Minibinder design against an LTXXQ motif family protein

The binder covered a helical surface on an LTXXQ motif family protein from Flavobacteriales, where aromatic and aliphatic side chains lay among lysines, arginines and a few acidic residues. The binder itself was a three-helix protein of 63 residues. Every structure and binding outcome here was computed, and none was measured.

Target sequence: MKKLTSILFILSFSLITMAQSNRDKIKTLKIAFITEKLNLSEKEAQKFWPIYNTFEEENSKLKSEAYEARKKIDFETISEEQAKQILKESRLKDNQRQALENEFFNNLSKVISAKKIILLHKIEDDFKRKMFDEYKKRGRN

Starting binder sequence: SIEELAEYVEKAVMSSNNDPEIMKEIIEYLRELVKKAKNGSGEEAEKAAKKLREMIELVLFFL

Here is the predicted structure of the unmutated complex.
């Protein structure tokens, strides 16, 4: 029993490590792509990336929380009082997302030009397209 | 099941604030892979399932 439990924990840690390694590789590619396409100088990149990474981390937390909250809703059995609470929490989450986005743009404006800030969304979409196309082609051979 | 995971990812993609054009392409491709994984021949189904897992991993990174 304890040997089997230990083996399951070891296998689980190995799977987590493999998933984390792939995420690190994609993140490295993303950093290189945005730095190049946004034409960030070394000085700009040193200030940009902490701001960008902090925003991405916090934004990811908000998205995950919203998804988990939505997943718990049973629309067939929900009471009016539960629905009111969900609506209240949704408005609070919207306010949090907006505040996070405002903080992000304010911090970026101190580091890079407004032209580069506008281009950032396009470059992010270009990266997703590039990665999607590359992954779609993998293993065709 | 791989079908349940694909449905989860499709719903997450639909609720994201990403570019709708690439998101639509991703959803269509995921649906194609699920169809092949369910209905294809043994080798075709296995290849589709492997590709589906790879695409889900990538999409989860985007989200």
């Amino acid at each position: 029993m304890k040997k089997l439990t230990s083996i399951l924990f070891i296998l689980s840690f190995s799977l987590i490590t493999m998933a984390q390694s792939n995420r690190d590789k994609i993140k490295t590619l993303k950093i290189a792509f945005i730095t190049e396409k946004l034409n960030l100088s070394e000085k700009e990149a040193q200030k940009f990336w902490p701001i960008y990474n902090t925003f991405e981390e916090e934004n990811s937390k908000l998205k995950s929380e919203a998804y988990e909250a939505r997943k718990k809703i049973d629309f067939e059995t929900i009471s009016e009082e539960q629905a009111k609470q969900i609506l209240k929490e949704s408005r609070l989450k919207d306010n949090q997302r907006q505040a996070l986005e405002n903080e992000f743009f304010n911090n970026l404006s101190k580091v890079i030009s407004a032209k580069k800030i506008i281009l950032l969304h396009k470059i992010e979409d270009d990266f997703k397209r590039k990665m999607f196309d590359e992954y779609k082609k993998r293993g065709r051979n | 099941s791989i079908e349940e995971l694909a449905e989860y990812v499709e719903k997450a993609v639909m609720s994201s604030n990403n570019d709708p054009e690439i998101m639509k392409e991703i959803i269509e491709y995921l649906r194609e892979l699920v169809k092949k994984a369910k209905n294809g021949s043994g080798e075709e189904a296995e290849k589709a399932a492997k590709k589906l897992r790879e695409m889900i991993e990538l999409v989860l990174f985007f989200l």

In the starting model, the binder's second helix lay against target Arg129, Phe132 and Lys136. Its third helix reached from target Tyr135 across Met131 to Arg23 and Ile26, while its first touched target Tyr67. Each mutant was made from the running best, initially this design, and compared with it.

1. Consider lysine 11 to tyrosine with isoleucine 22 to leucine, which together were predicted to improve binding. Position 11, in the first helix, had no steady target contact before or after. In the second helix, Leu22 kept the isoleucine's contacts with target Arg129 and Phe132 and also reached Lys128. Leucine's shape may have fitted this patch better, although neither replacement was tested alone. Both were carried forward.

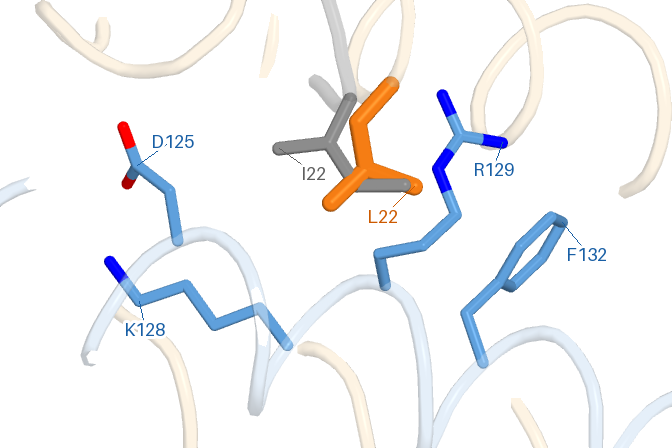
Isoleucine 22 to leucine, with the old side chain in gray, the new one in orange, and target Asp125, Lys128, Arg129 and Phe132 in blue. Here and below, any dashes link polar atoms that lie close in one sampled model; only those that persist from model to model count as bonds in the text.

2. The bottom line on tyrosine 29 to glutamate was poorer predicted binding. In the second helix, Tyr29 had rested against target Phe132 and Lys136, whereas glutamate kept only Phe132. A broad ring probably covered these side chains better than a small charged group could. New contacts elsewhere, including binder Tyr11 with target Tyr67 and Arg70, did not compensate, and the tyrosine stayed.

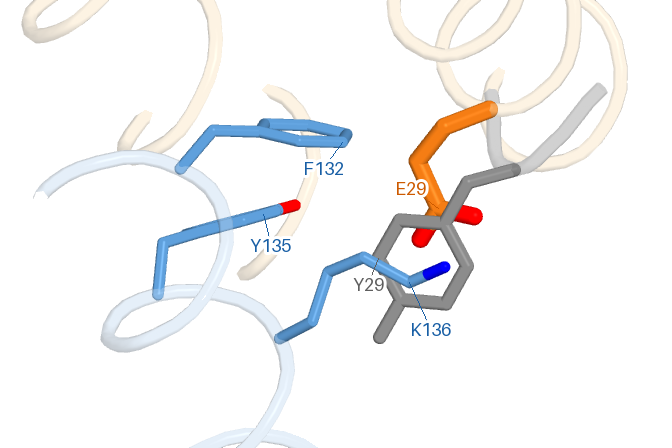
Tyrosine 29 to glutamate, beside target Phe132, Tyr135 and Lys136.

3. Applied to the running best, phenylalanine 61 to aspartate, phenylalanine 62 to glutamate and leucine 63 to methionine disfavored binding in the model. At the end of the third helix, Phe61 had lain against target Arg23 and Ile26, and binder Phe62 against target Lys128 and Met131. The new acids formed salt bridges with target Arg23 and Lys30, respectively, and the binder shifted. Its terminal residue exchanged a backbone hydrogen bond to target Lys63 for contact with Lys128 and Phe132. Charge pairing apparently could not replace the nonpolar packing, and the mutant was dropped.

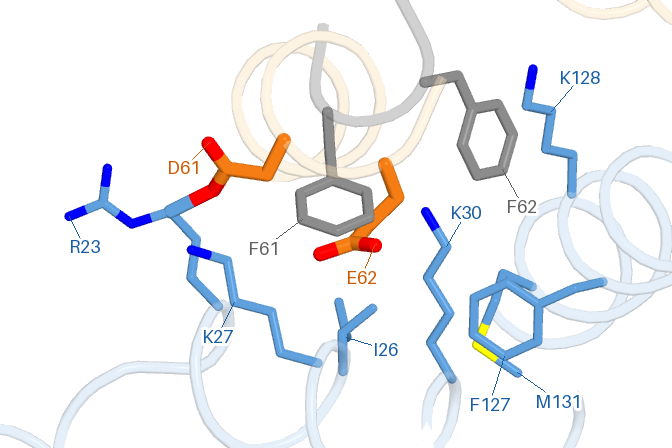
Phenylalanine 61 to aspartate and phenylalanine 62 to glutamate, with target Arg23, Ile26, Lys30, Lys128 and Met131.

4. With glutamate 25 to tyrosine and leucine 58 to isoleucine, the modelled binder appeared to hold the target less tightly. Position 25, in the second helix, traded its salt bridge with target Arg129 for hydrogen bonds to Asp133 and Lys136. In the third helix, Ile58 kept target Tyr135 but lost Met131, and binder Leu22 also came away from target Phe132. Either the lost bridge or the thinner packing could have been responsible. Neither replacement was kept.

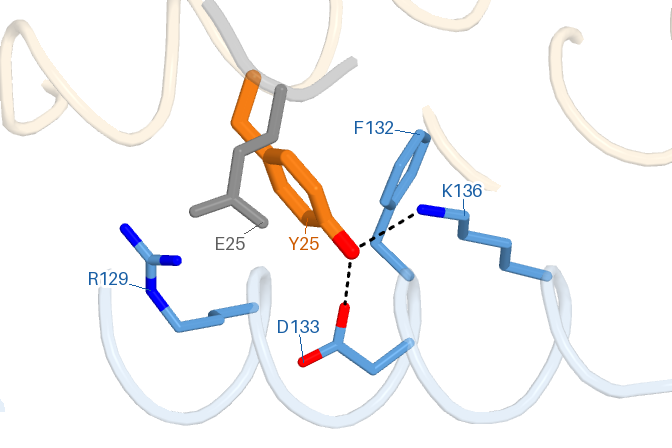
Glutamate 25 to tyrosine, with target Arg129, Phe132, Asp133 and Lys136.

5. For phenylalanine 61 to valine and phenylalanine 62 to leucine, the model expected binding to rise. Binder Val61 still met target Arg23 and Ile26, while binder Leu62 added target Phe127 to Lys128 and Met131. Elsewhere, binder Tyr11 reached target Tyr67 and Arg70. Smaller side chains that remained nonpolar may have let the helix end settle more comfortably. This mutant became the running best.

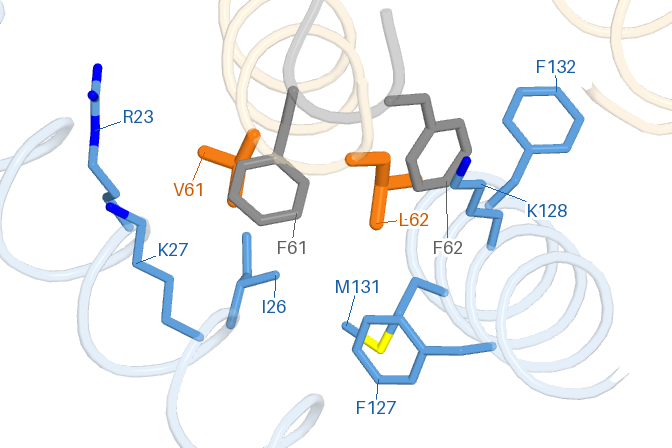
Phenylalanine 61 to valine and phenylalanine 62 to leucine, with target Arg23, Ile26, Phe127, Lys128 and Met131.

6. Consider tyrosine 29 to arginine with lysine 51 to glutamate, which were predicted to worsen binding greatly. Binder Arg29 only grazed target Phe132 and Tyr135. In the third helix, Lys51 had donated hydrogen bonds to the backbone of target Tyr135, Lys136 and Arg138. A glutamate side chain could not do this, and it merely brushed Tyr135. Weakening both positions probably outweighed the salt bridges gained elsewhere, and the mutant was discarded.

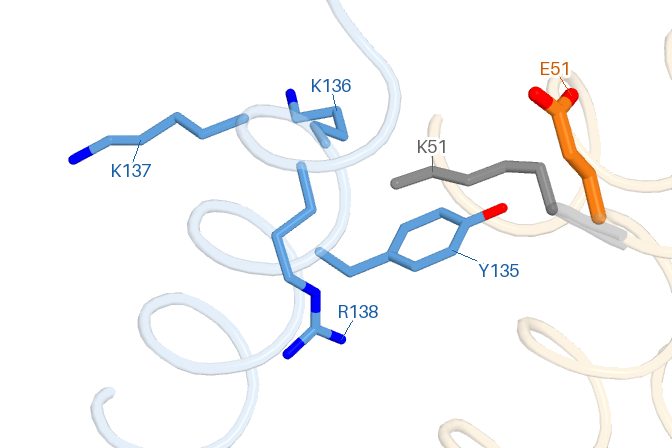
Lysine 51 to glutamate, near target Tyr135, Lys136 and Arg138.

7. The bottom line on methionine 55 to phenylalanine, glutamate 57 to methionine and leucine 62 to tyrosine was much poorer predicted binding. All lay in the third helix. Binder Phe55 kept target Phe132 and Tyr135 but lost Lys136, and position 57 remained marginal. Binder Tyr62 left target Phe127, Lys128 and Met131 for Ile26, suggesting that its larger, polar-tipped ring did not fit the leucine's site. Its share of the loss was not isolated, and none of the replacements was retained.

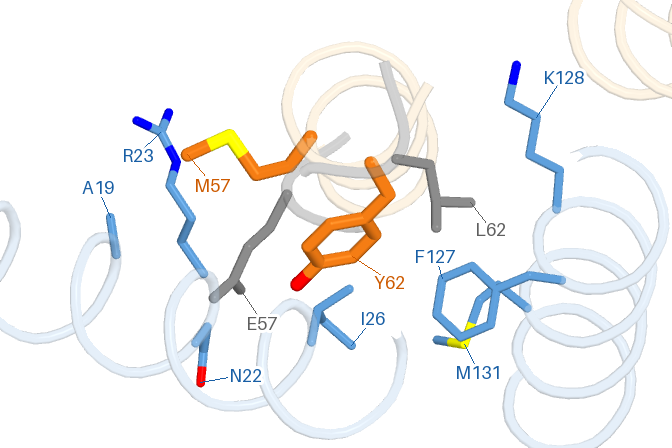
Leucine 62 to tyrosine and glutamate 57 to methionine, with target Ala19, Asn22, Ile26, Phe127, Lys128 and Met131.

8. Applied to the running best, serine 1 to tryptophan, tyrosine 8 to phenylalanine and glutamate 57 to histidine disfavored computed binding. Position 1 made no steady target contact, binder Phe8 stayed on target Tyr67, and binder His57 only skimmed target Ala19, Asn22 and Arg23. Binder Leu58 lost contact with target Ile26, but otherwise the contacts explained little. The running best was unchanged.

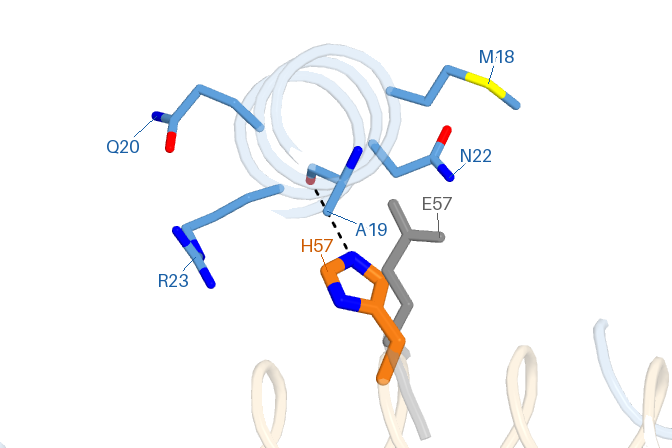
Glutamate 57 to histidine, beside target Ala19, Asn22 and Arg23.

9. With tyrosine 29 to glutamate, now in the design carrying Val61 and Leu62, the binder was predicted to bind less tightly. Position 29 again kept target Phe132 and lost Lys136, and binder Lys51 and Glu54 also gave up contacts. The same result in a second background supported a preference for the ring, which was retained.

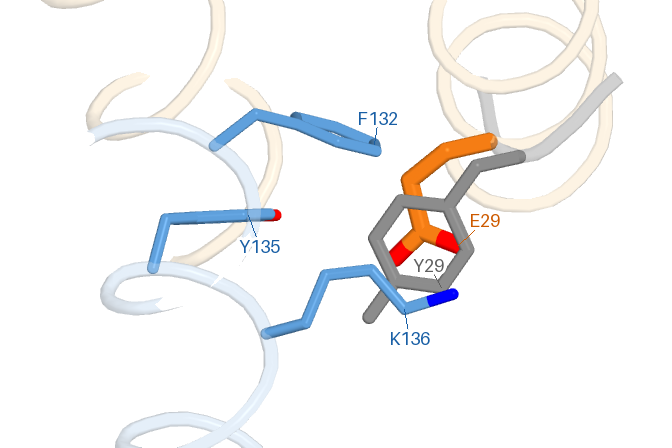
Tyrosine 29 to glutamate, with target Phe132, Tyr135 and Lys136.

10. For tyrosine 29 to glutamate with valine 61 to serine, the model expected binding to fall. Binder Glu29 made only glancing contact with target Phe132 and Tyr135. The small, polar Ser61 of the binder kept target Ile26 but lost Arg23. Because the glutamate was unfavorable alone, the serine's own effect was unclear. Both were dropped.

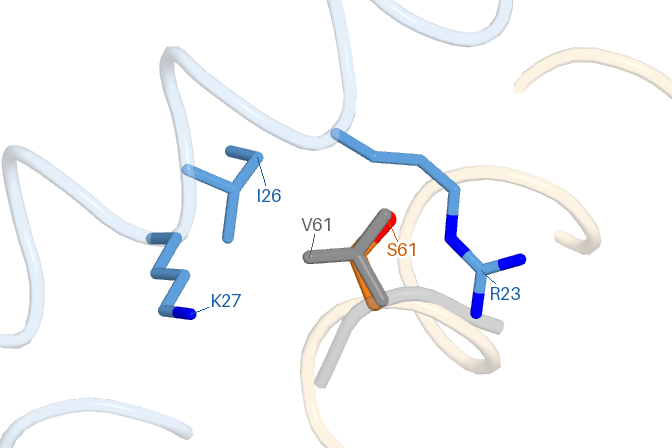
Valine 61 to serine, near target Arg23, Ile26 and Lys27.

11. Consider tyrosine 8 to valine with asparagine 17 to histidine, which left predicted binding about the same. In the first helix, Val8 still lay against target Tyr67, so that contact seemed not to require a ring. Position 17, in a binder loop, lost only a faint touch on target His121. Neither replacement was adopted.

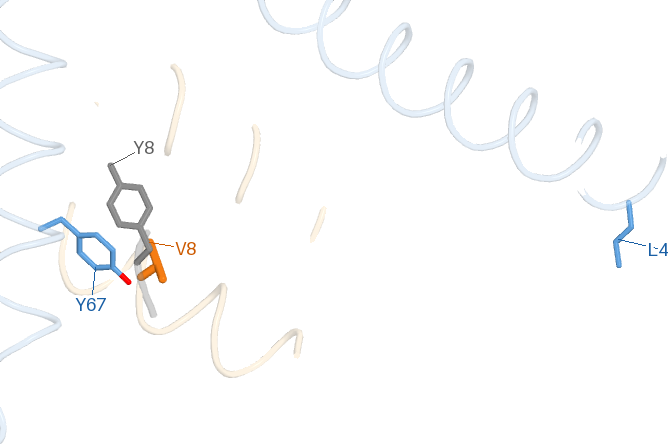
Tyrosine 8 to valine, with target Leu4 and Tyr67.

12. The bottom line on alanine 12 to arginine was essentially unaffected binding in the model. The first-helix alanine had made no steady contact, whereas arginine reached target Lys63. This added packing but brought positive charges together, and the effects may have cancelled. The running best stood.

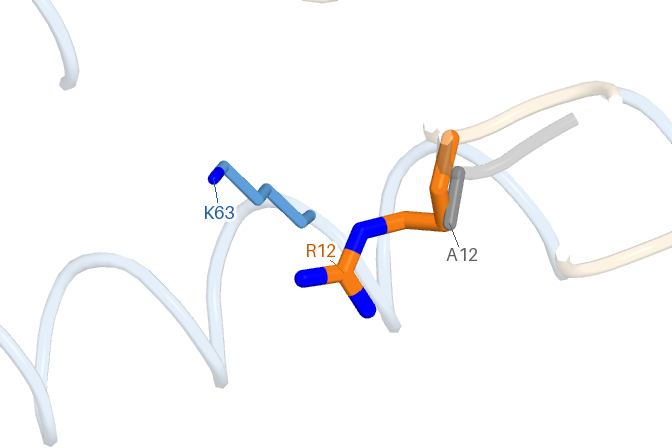
Alanine 12 to arginine, beside target Lys63.

13. Applied to the running best, lysine 51 to tyrosine, arginine 53 to tryptophan and valine 61 to aspartate strongly disfavored predicted binding. Binder Tyr51 hydrogen-bonded to the backbone of target Tyr135 and Gly139 but lost the bonds to Lys136 and Arg138. Position 53, also in the third helix, had no steady contact either way. Binder Asp61 formed a salt bridge with target Arg23 and left Ile26, as in mutant 3. That loss of nonpolar contact plausibly contributed, and the mutant was set aside.

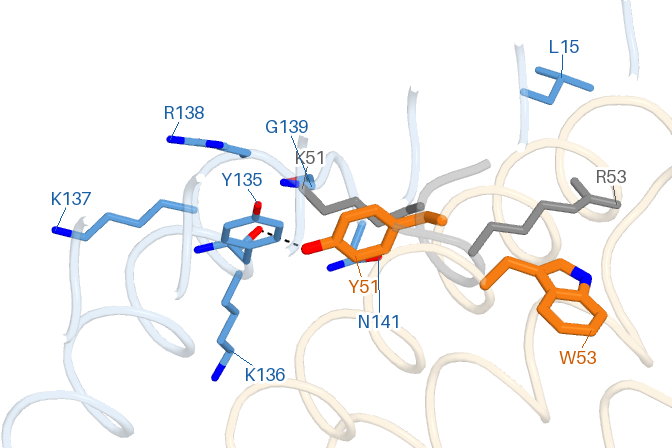
Lysine 51 to tyrosine and arginine 53 to tryptophan, with target Tyr135, Lys136, Arg138 and Gly139.

14. With alanine 12 to arginine, lysine 47 to histidine and glutamate 57 to aspartate, the modelled binder appeared to hold the target more tightly. Binder Arg12 again met target Lys63, and His47, in the third helix, made a new contact with target Gly139. Where binder Glu57 had scarcely reached target Ala19 and Asn22, the shorter aspartate lay against Arg23 and formed a salt bridge. Since the arginine alone had been neutral, the gain probably involved one or both of the other replacements. All three were carried forward.

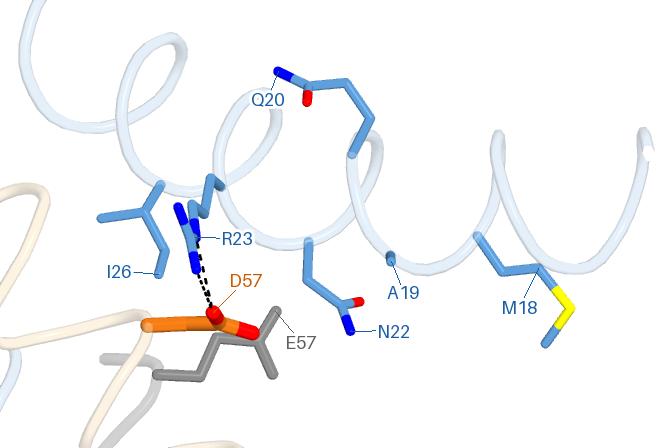
Glutamate 57 to aspartate, with target Ala19, Asn22, Arg23 and Ile26.

15. For leucine 63 to phenylalanine, the model expected binding to rise. The binder's last residue kept its backbone hydrogen bond to target Lys63 and its contact with Lys128, whose aliphatic stem the ring may have covered more fully. Elsewhere, binder Glu25 gained a salt bridge with target Lys136, and binder Tyr29 reached target Tyr135. The replacement joined the running best.

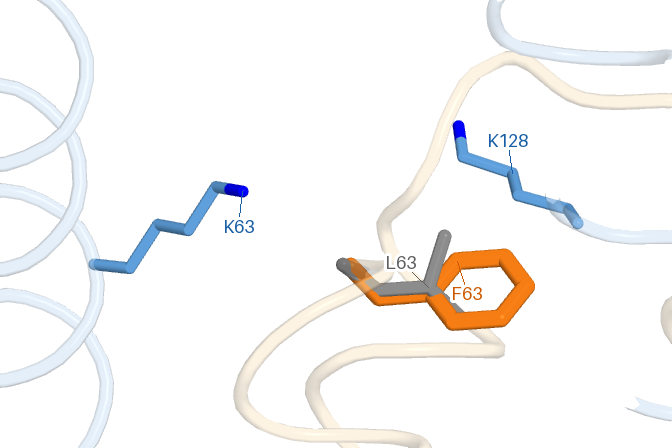
Leucine 63 to phenylalanine, near target Lys63 and Lys128.

16. Consider glutamate 4 to methionine, asparagine 17 to glutamine and leucine 62 to tryptophan, which were predicted to worsen binding sharply. Binder positions 4 and 17 only brushed the target before and after. Binder Trp62 met the same target Phe127, Lys128 and Met131 as leucine had, so the contacts did not explain the loss, though crowding by the large ring was possible. The mutant was dropped.

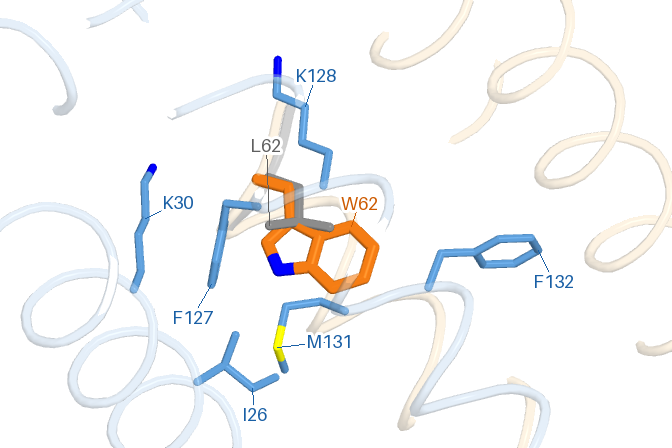
Leucine 62 to tryptophan, with target Ile26, Lys30, Phe127, Lys128 and Met131.

17. The bottom line on asparagine 18 to alanine, isoleucine 26 to valine and methionine 55 to leucine was improved predicted binding. In the binder's loop, Ala18 stayed against target Lys128 without the asparagine's hydrogen bond. Binder Val26 kept target Phe132, and binder Leu55 kept target Phe132 and Tyr135. No new contact accounted for the gain, but compact side chains may have fitted around these rings more easily. All three were kept.

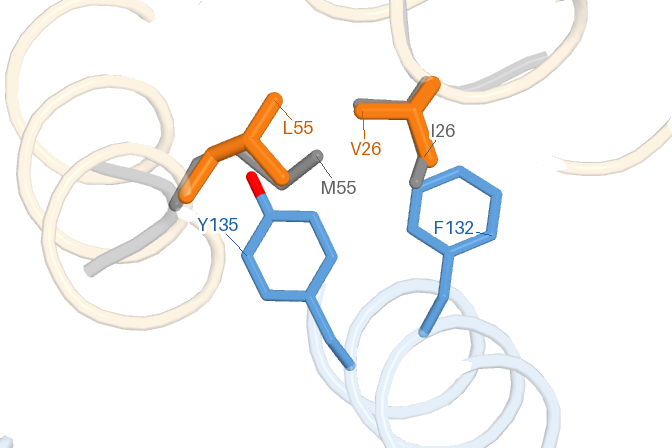
Methionine 55 to leucine and isoleucine 26 to valine, beside target Phe132 and Tyr135.

18. Applied to the running best, asparagine 17 to aspartate and lysine 51 to methionine were binding-neutral in the model. Binder Asp17 preserved the hydrogen bonds that the asparagine by then made to target His121. Binder Met51 lost the side-chain hydrogen bond to target Tyr135 but kept its backbone bond and its packing against Tyr135 and Gly139. A positive charge at position 51 therefore seemed dispensable in this background. Neither replacement was adopted.

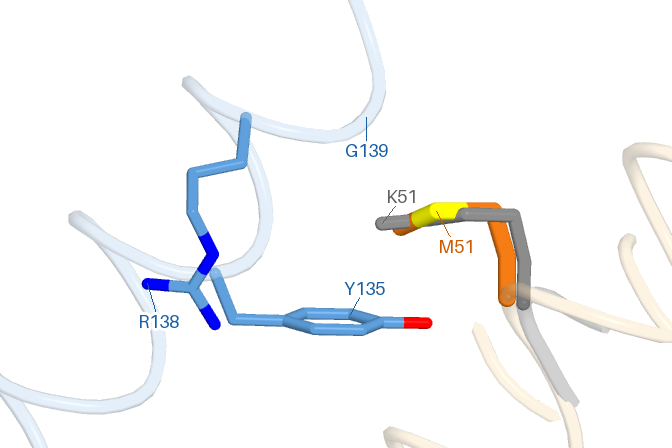
Lysine 51 to methionine, with target Tyr135, Arg138 and Gly139.

The best design overall was mutant 17, which was predicted to bind far better than the start and had a confidently modelled interface. It combined the replacements from mutants 1, 5, 14, 15 and 17.

Final binder sequence: SIEELAEYVEYRVMSSNADPELMKEVIEYLRELVKKAKNGSGEEAEHAAKKLRELIDLVLVLF

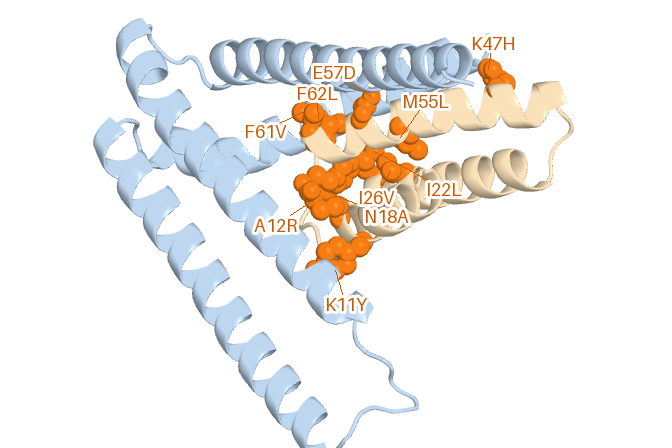
The final complex, with the target in pale blue, the binder in pale orange and the side chains that differ from the start as orange spheres.

The predictions favored a binder that surrounded target Met131, Phe132 and Tyr135 with compact aliphatic side chains (binder Leu22, Val26, Leu55 and Leu58) and the ring of binder Tyr29. At the binder's end, they favored valine at 61 against target Arg23 and Ile26, leucine at 62 against target Phe127, Lys128 and Met131, and phenylalanine at 63 against target Lys128. Around this core, binder Glu25 and Asp57 paired with target Arg129 and Arg23, respectively, while a long, flexible lysine or methionine suited position 51 beside target Tyr135.

The predictions argued against glutamate or arginine at binder position 29, polar or acidic residues at 61, glutamate or bulky rings at 62, and glutamate or tyrosine at 51. New salt bridges did not help when they came at the cost of nonpolar packing. Of these preferences, only tyrosine over glutamate at 29 and phenylalanine over leucine at 63 rested on single replacements, and the rest were inferred from combinations.